The target is a LuxR family transcriptional regulator from Actinomycetes.

Target sequence: MIRILLVDDHPVVRQGLKGMLVADDLEVVGDAGSGAEAITQAALLKPDVVLMDLRMPEMDGVAATAKIVGTGPRVLVLTTYETDSDILRAVEAGASGYLLKDSTTEDLIAAIRAASRGETVLAPSMVAKVVGQVRTPPLSAREAEVLKLVAKGMSNVEIGRTLFISEATVKTHLLRVFNKLGVSDRTAAVTTAMDRGMLQ

Starting minibinder sequence: SKEEEIERLEEEINFLFAQLNEAKRKYKRKMAEIEEKYRILGSSPKNRREKRRAKRWLTASFVFLSLALYYKIRKAEERVEELYKQ

A model of the two together, with the target as the first chain:
Amino acid sequence: MIRILLVDDHPVVRQGLKGMLVADDLEVVGDAGSGAEAITQAALLKPDVVLMDLRMPEMDGVAATAKIVGTGPRVLVLTTYETDSDILRAVEAGASGYLLKDSTTEDLIAAIRAASRGETVLAPSMVAKVVGQVRTPPLSAREAEVLKLVAKGMSNVEIGRTLFISEATVKTHLLRVFNKLGVSDRTAAVTTAMDRGMLQ
Amino acid sequence: SKEEEIERLEEEINFLFAQLNEAKRKYKRKMAEIEEKYRILGSSPKNRREKRRAKRWLTASFVFLSLALYYKIRKAEERVEELYKQ
């Protein structure tokens, strides 16, 4: 039995969700009309999953999500709009997922089940929008220094001597560079960085 | 000390990259499992729909997790740079 807390400042939305969330393995154990009430009810009822509206008058759902996530429940954010700030706010708060309020009953139930198992959930309709906005971190100053020396043909030991760091630290920086550039070896890292104008 | 905080943040960054690498491996493994499952089950209209649904949800889950990890890495690296400026 997956125990659910509904959080939205619109009673009609809460009633609609109660009508949609009818399945043998689901139980709506309570609802809340504010972020502050959501924090109190989550502590009292100890739900498995909280469906959280981010936009509420007194305390937005971001702050409530952050506090609730720290106590054990999984939080799925529901929202009306597909904006970058809403997705990043959900990530920052530690939400387990992000869905639109116009999701079908089937998709909502599936997302609740996935969240209850510890899975991360994003509505598939949002993938194309989010993928274009996921930004890898830029190379750090040290990472750029290491990569410049790789481009000159230096070994990890030589780079360590030049920069006064251990060979192990050089390897760490290179692995971070590989992840940030989406490559798997030194040659690809240099080539990719040159193609992107990152070496000078 | 400043040096101790930088070291702690560097360890956190290493941990976050390890989590990102594990997430990538898990995504590739689960995608291959979906492909194999539906290769065995066949390509009926129902099975094609189920396969597509499973892949869409897996990809969306991975995208969200990747966003969360990159955000944390970026914040930690920014904090390290701030400390070097002090």

All structures and binding outcomes here are computed predictions rather than measurements.

Q: What does E81W do on the binder's second helix, where Glu81 only grazes the target's Ser140 and Ala141?

A: The modelled interaction gets weaker, so the starting design remains the current lead. The variant has no reliably predicted binding position. A bulky tryptophan may be hard to accommodate at this edge of the interface.

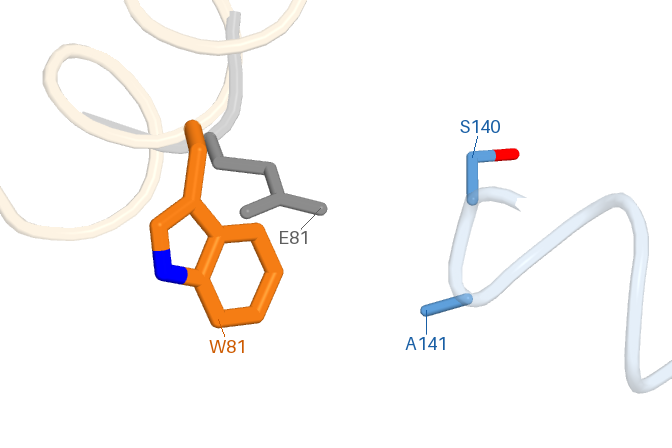
E81W overlaid on the starting design's pose near target Ser140 and Ala141, with the old side chain gray, the new one orange and target residues blue. Dashes in these pictures mark polar contacts in a single prediction; the text follows the consensus of the predictions, so the two can differ.

Q: How does E81H fare, replacing that same lightly touching glutamate with histidine?

A: The predicted effect is neutral, and Glu81 stays. His81 makes no lasting contact with the target, which suggests that the glutamate contributes little and that tryptophan's problem is more its bulk than the lost charge.

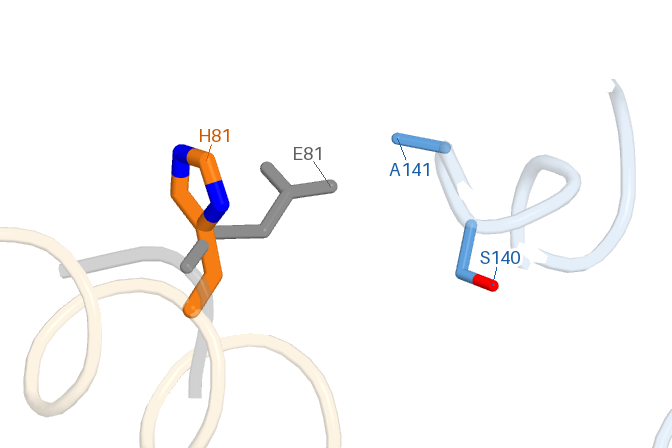
E81H near target Ser140 and Ala141.

Q: Ser61, on the binder's second helix, hydrogen bonds to the backbone of target Thr120. What happens with S61W?

A: This change is expected to reduce affinity and is dropped. The new contacts are uncertain, but a serine close enough to reach the target's backbone probably leaves too little room for a large double ring.

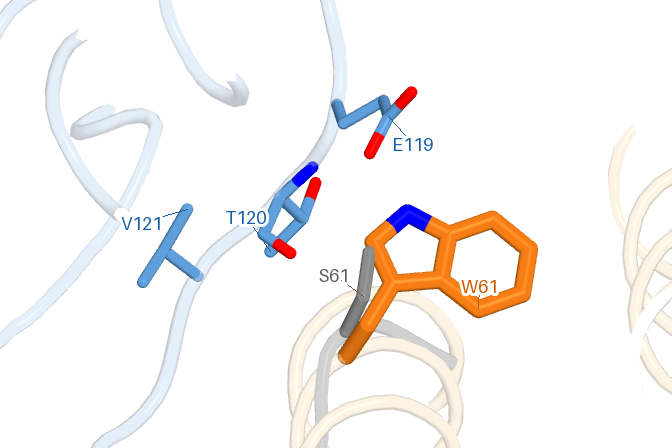
S61W beside target Glu119, Thr120 and Val121.

Q: Farther along that helix, binder Glu77 forms a salt bridge with target Lys180 while sitting near the like charge of target Glu143. What comes of shortening it with E77D?

A: The modelled interaction gets stronger, and this variant becomes the current lead. Asp77 retains both the salt bridge and the unfavorable neighbor. Elsewhere, binder Glu10, Leu67 and Tyr70 gain packing against target Arg176, Gln133 and Arg135, respectively. Binder Asn14 loses its hydrogen bond to target Arg176, and binder Val63 loses touch with target Val130. The shorter acid may let the helices settle differently, though its own contacts do not explain the gain.

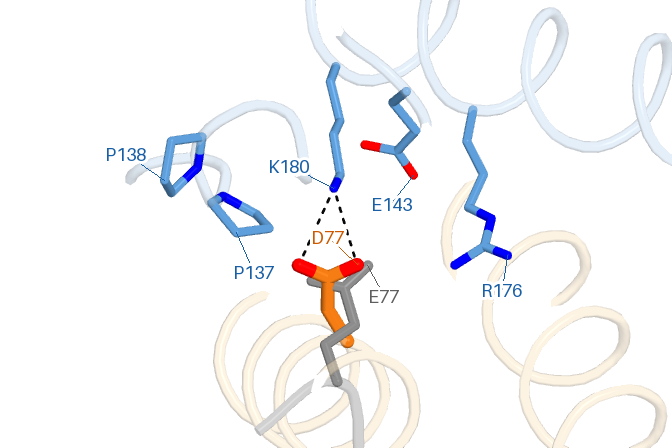
E77D among target Pro137, Pro138, Glu143, Arg176 and Lys180.

Q: Binder Val80, also on the second helix, has no consistent contact with the target. Does V80A matter?

A: The predicted effect is negative, so valine stays. The variant cannot be placed with confidence, and contacts offer no explanation. One possibility is that valine's larger, branched side chain supports the binder's own packing.

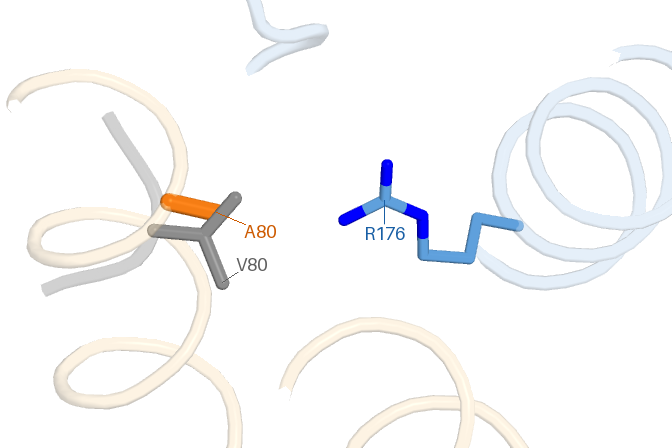
V80A near target Arg176.

Q: In the middle of the second helix, binder Leu67 rests against target Val91, Gln133 and Val134. What does L67F bring?

A: It is predicted to destabilize the complex severely, and Leu67 is retained. No trustworthy bound arrangement emerges. Both residues are hydrophobic, so the likely issue is shape, with a broad, rigid ring unable to fit where leucine does.

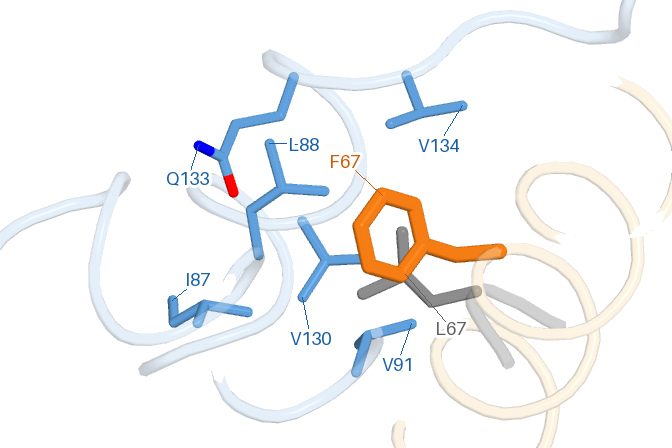
L67F among target Ile87, Leu88, Val91, Val130, Gln133 and Val134.

Q: One turn away, binder Phe64 nestles among target Val91, Ala95, Ser96, Gly97, Thr120 and Leu122. How does the opposite swap, F64L, play out?

A: The modelled interaction gets much weaker, and the change is set aside. Where the variant would sit is unclear. Leucine probably cannot match the reach and flat face that phenylalanine offers this pocket.

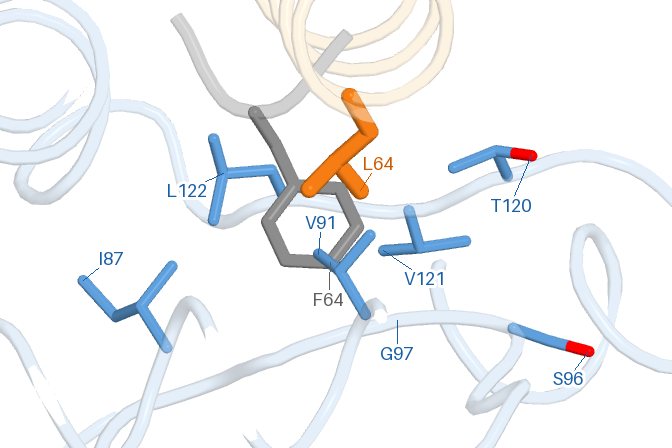
F64L among target Ile87, Val91, Ser96, Gly97, Thr120, Val121 and Leu122.

Q: In the current lead, binder Ser61 hydrogen bonds to target Thr120 through both its backbone and its side chain. What if S61G removes that side chain?

A: The change is expected to enhance affinity greatly, and S61G/E77D becomes the current lead. Gly61 keeps the backbone hydrogen bond, while binder Glu10 and Phe17 lose their packing against target Arg176 and Lys180, respectively. Glycine usually costs a helix some stability, but here it may allow a closer approach that is worth more than serine's extra bonding. Tight space would also account for the tryptophan result.

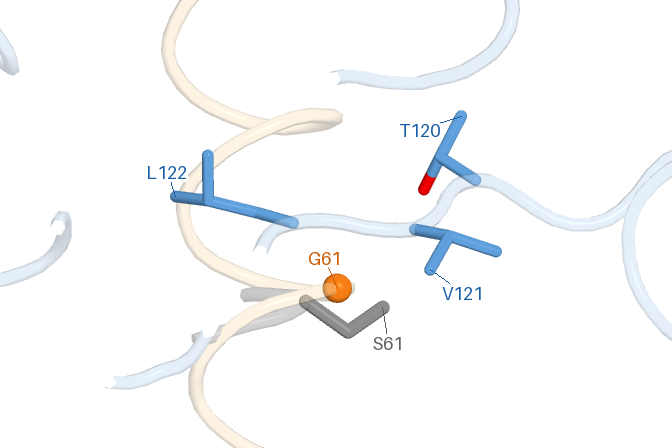
S61G beside target Thr120, Val121 and Leu122.

Q: What about V80T, which gives a hydroxyl to a binder position where valine still makes no steady contact with the target?

A: Predicted affinity is essentially unchanged, so the current lead keeps Val80. Thr80 just brushes target Arg176. Threonine shares valine's branched shape and alanine does not, hinting that shape counts for more than polarity here.

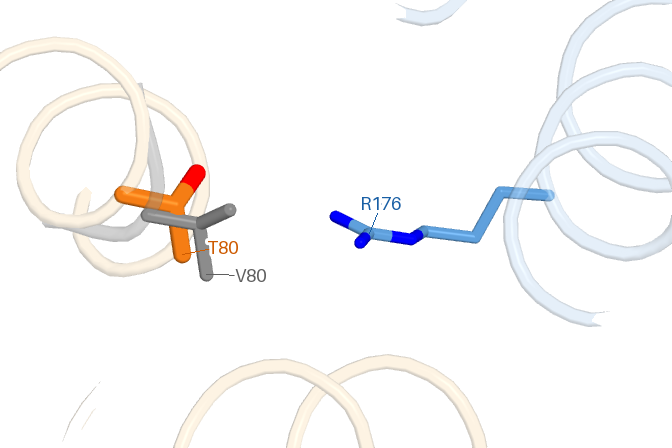
V80T near target Arg176.

Q: Binder Leu67 now lies against target Leu88, Val91, Val130, Gln133 and Val134. How does its isomer do in L67I?

A: The predicted effect is negative, and leucine stays. Ile67 holds on to target Val91, Val130 and Val134 but loses Leu88 and Gln133, although binder Glu10 and Phe17 regain their packing on target Arg176 and Lys180. Branching closer to the backbone seems to cover this patch less well. Together with L67F, this step suggests that hydrophobicity alone is not enough.

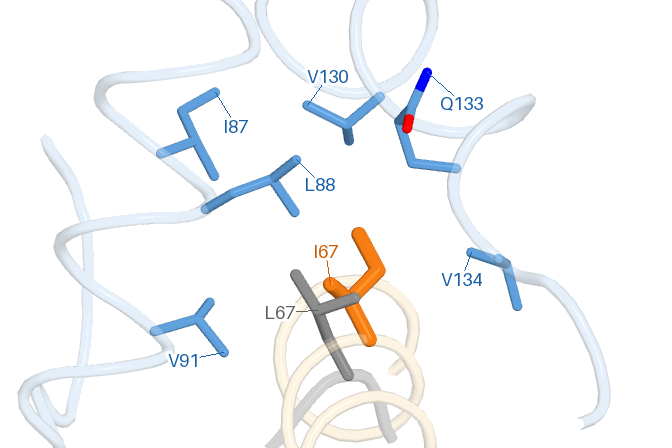
L67I among target Ile87, Leu88, Val91, Val130, Gln133 and Val134.

Q: Next door, binder Ser66 leans on target Val134. What is the effect of S66V?

A: It is predicted to stabilize the complex, making S61G/S66V/E77D the current lead. Val66 only skims target Val134, and binder Phe17 recovers its contact with target Lys180. Direct packing at the changed position does not explain the gain, though a nonpolar side chain may be more at home beside this hydrophobic patch.

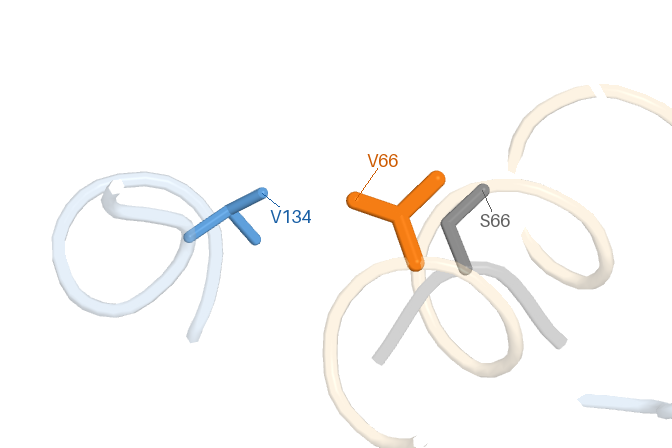
S66V beside target Val134.

Q: Binder Phe64 now touches target Ile87, Val91, Ala95, Ser96, Gly97, Thr120 and Leu122. What does adding a hydroxyl through F64Y do?

A: The modelled interaction is about as strong as before, and Phe64 is kept. Tyr64 preserves the same packing and adds a hydrogen bond to the backbone of target Ala95. That bond may simply repay the cost of taking the hydroxyl out of water.

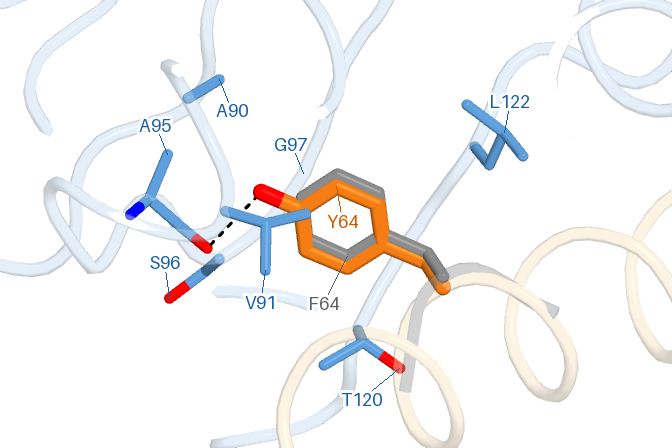
F64Y among target Ala90, Val91, Ala95, Ser96, Gly97, Thr120 and Leu122.

Q: Tyr71, on the binder's second helix, lies against target Glu92. What happens when Y71R puts a positive charge there?

A: This step is expected to reduce affinity sharply, so tyrosine remains. Arg71 forms a salt bridge with target Glu92 and packs against both it and target Leu88, so the contacts alone do not account for the loss. Perhaps the ion pair cannot make up for replacing a rigid ring with a flexible, strongly hydrated side chain.

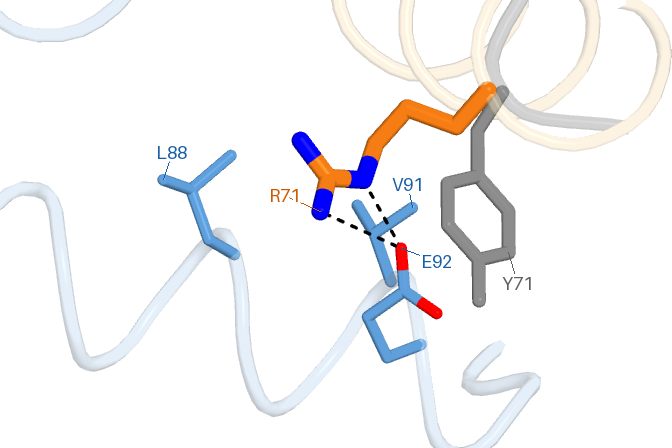
Y71R near target Leu88, Val91 and Glu92.

Q: How does F64M fare, putting methionine in the pocket that binder Phe64 fills around target Val91, Gly97 and Leu122?

A: The predicted effect is strongly negative, and the current lead stands. The variant's placement is too uncertain to assign contacts. With leucine and methionine both faring poorly and tyrosine tolerated, the pocket appears to prefer an aromatic ring.

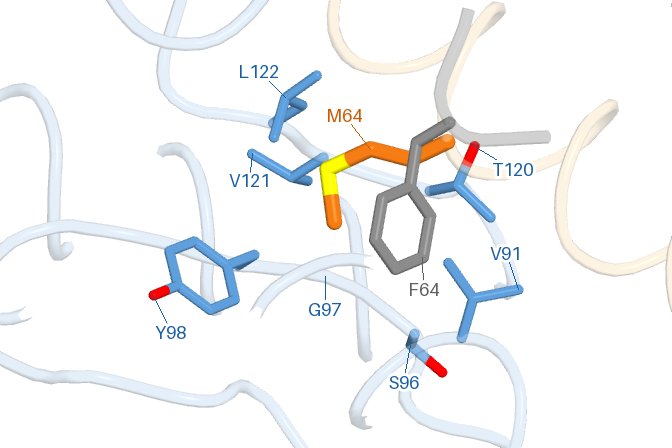
F64M overlaid on the current lead's pose, with target Val91, Ser96, Gly97, Tyr98, Thr120, Val121 and Leu122.

Q: On the binder's first helix, Leu20 makes only glancing contact with target Asn179. What follows from L20Q?

A: The modelled interaction gets far weaker, and Leu20 stays. Gln20 has no persistent target contact, and binder Phe64 loses touch with target Ile87. Such modest differences hardly explain so large a drop. Leucine may help hold the binder's helices together, a job that polar glutamine would do poorly.

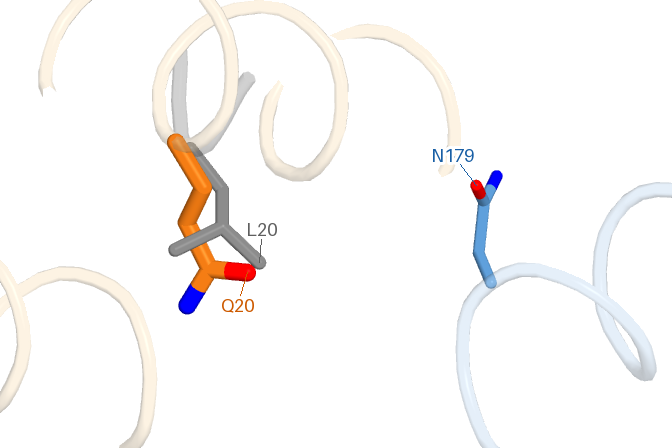
L20Q near target Asn179.

Q: The neighboring binder residue, Asn21, also just reaches target Asn179. What does N21S do?

A: Expected affinity stays about level, and the change is not carried forward. Ser21 no longer reliably meets the target, suggesting that the original light contact adds little.

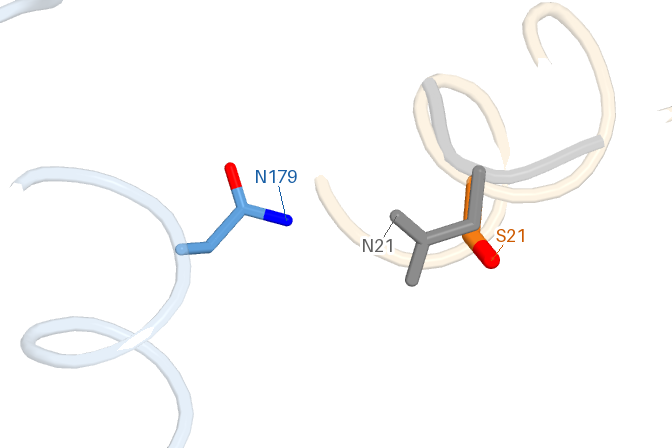
N21S near target Asn179.

The best design in the series is S61G/S66V/E77D, with a confidently predicted interface and a much stronger modelled interaction than the starting design.

Final sequence: SKEEEIERLEEEINFLFAQLNEAKRKYKRKMAEIEEKYRILGSSPKNRREKRRAKRWLTAGFVFLVLALYYKIRKADERVEELYKQ

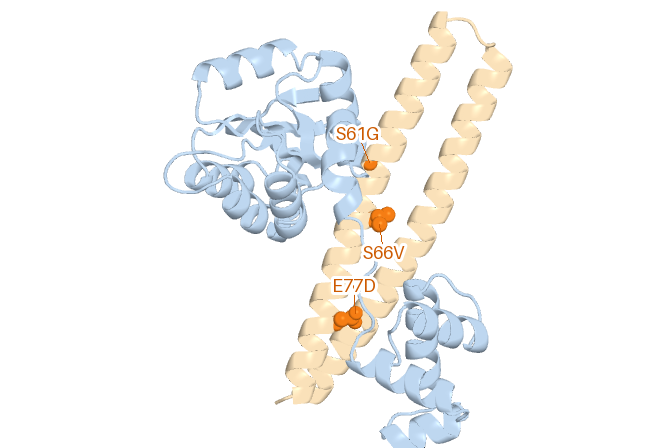
The whole final complex, with the target pale blue, the binder pale orange and the changes S61G/S66V/E77D marked by orange spheres.

For this target, the predictions favor a helix that fits closely against a largely hydrophobic surface. Binder position 64 does best with an aromatic ring, phenylalanine or tyrosine, in the pocket around target Val91, Gly97 and Leu122. Binder position 67 prefers leucine against target Leu88, Val91 and Val134, and binder position 61 prefers glycine opposite target Thr120. Valine is favored over serine at binder position 66, and tyrosine over arginine at 71.

Around that center, the predictions favor the shorter acid at binder position 77, paired with target Lys180. The final model also sets binder Glu10, Ile13, Asn14 and Phe17 against target Arg176, binder Arg53 and Trp57 against target Asp107, and binder Tyr70 along target Val134 to Pro137, although no step tests those positions. With little or no target contact, the binder still appears to benefit from a hydrophobic Leu20 and from valine or threonine at position 80.

In the binder, the predictions argue against tryptophan at 61 or 81, nonaromatic replacements at 64, phenylalanine or isoleucine at 67, glutamine at 20, alanine at 80, and trading the ring at 71 for a salt bridge. Across these variants, they tend to reward a side chain that fits over one that adds a polar bond.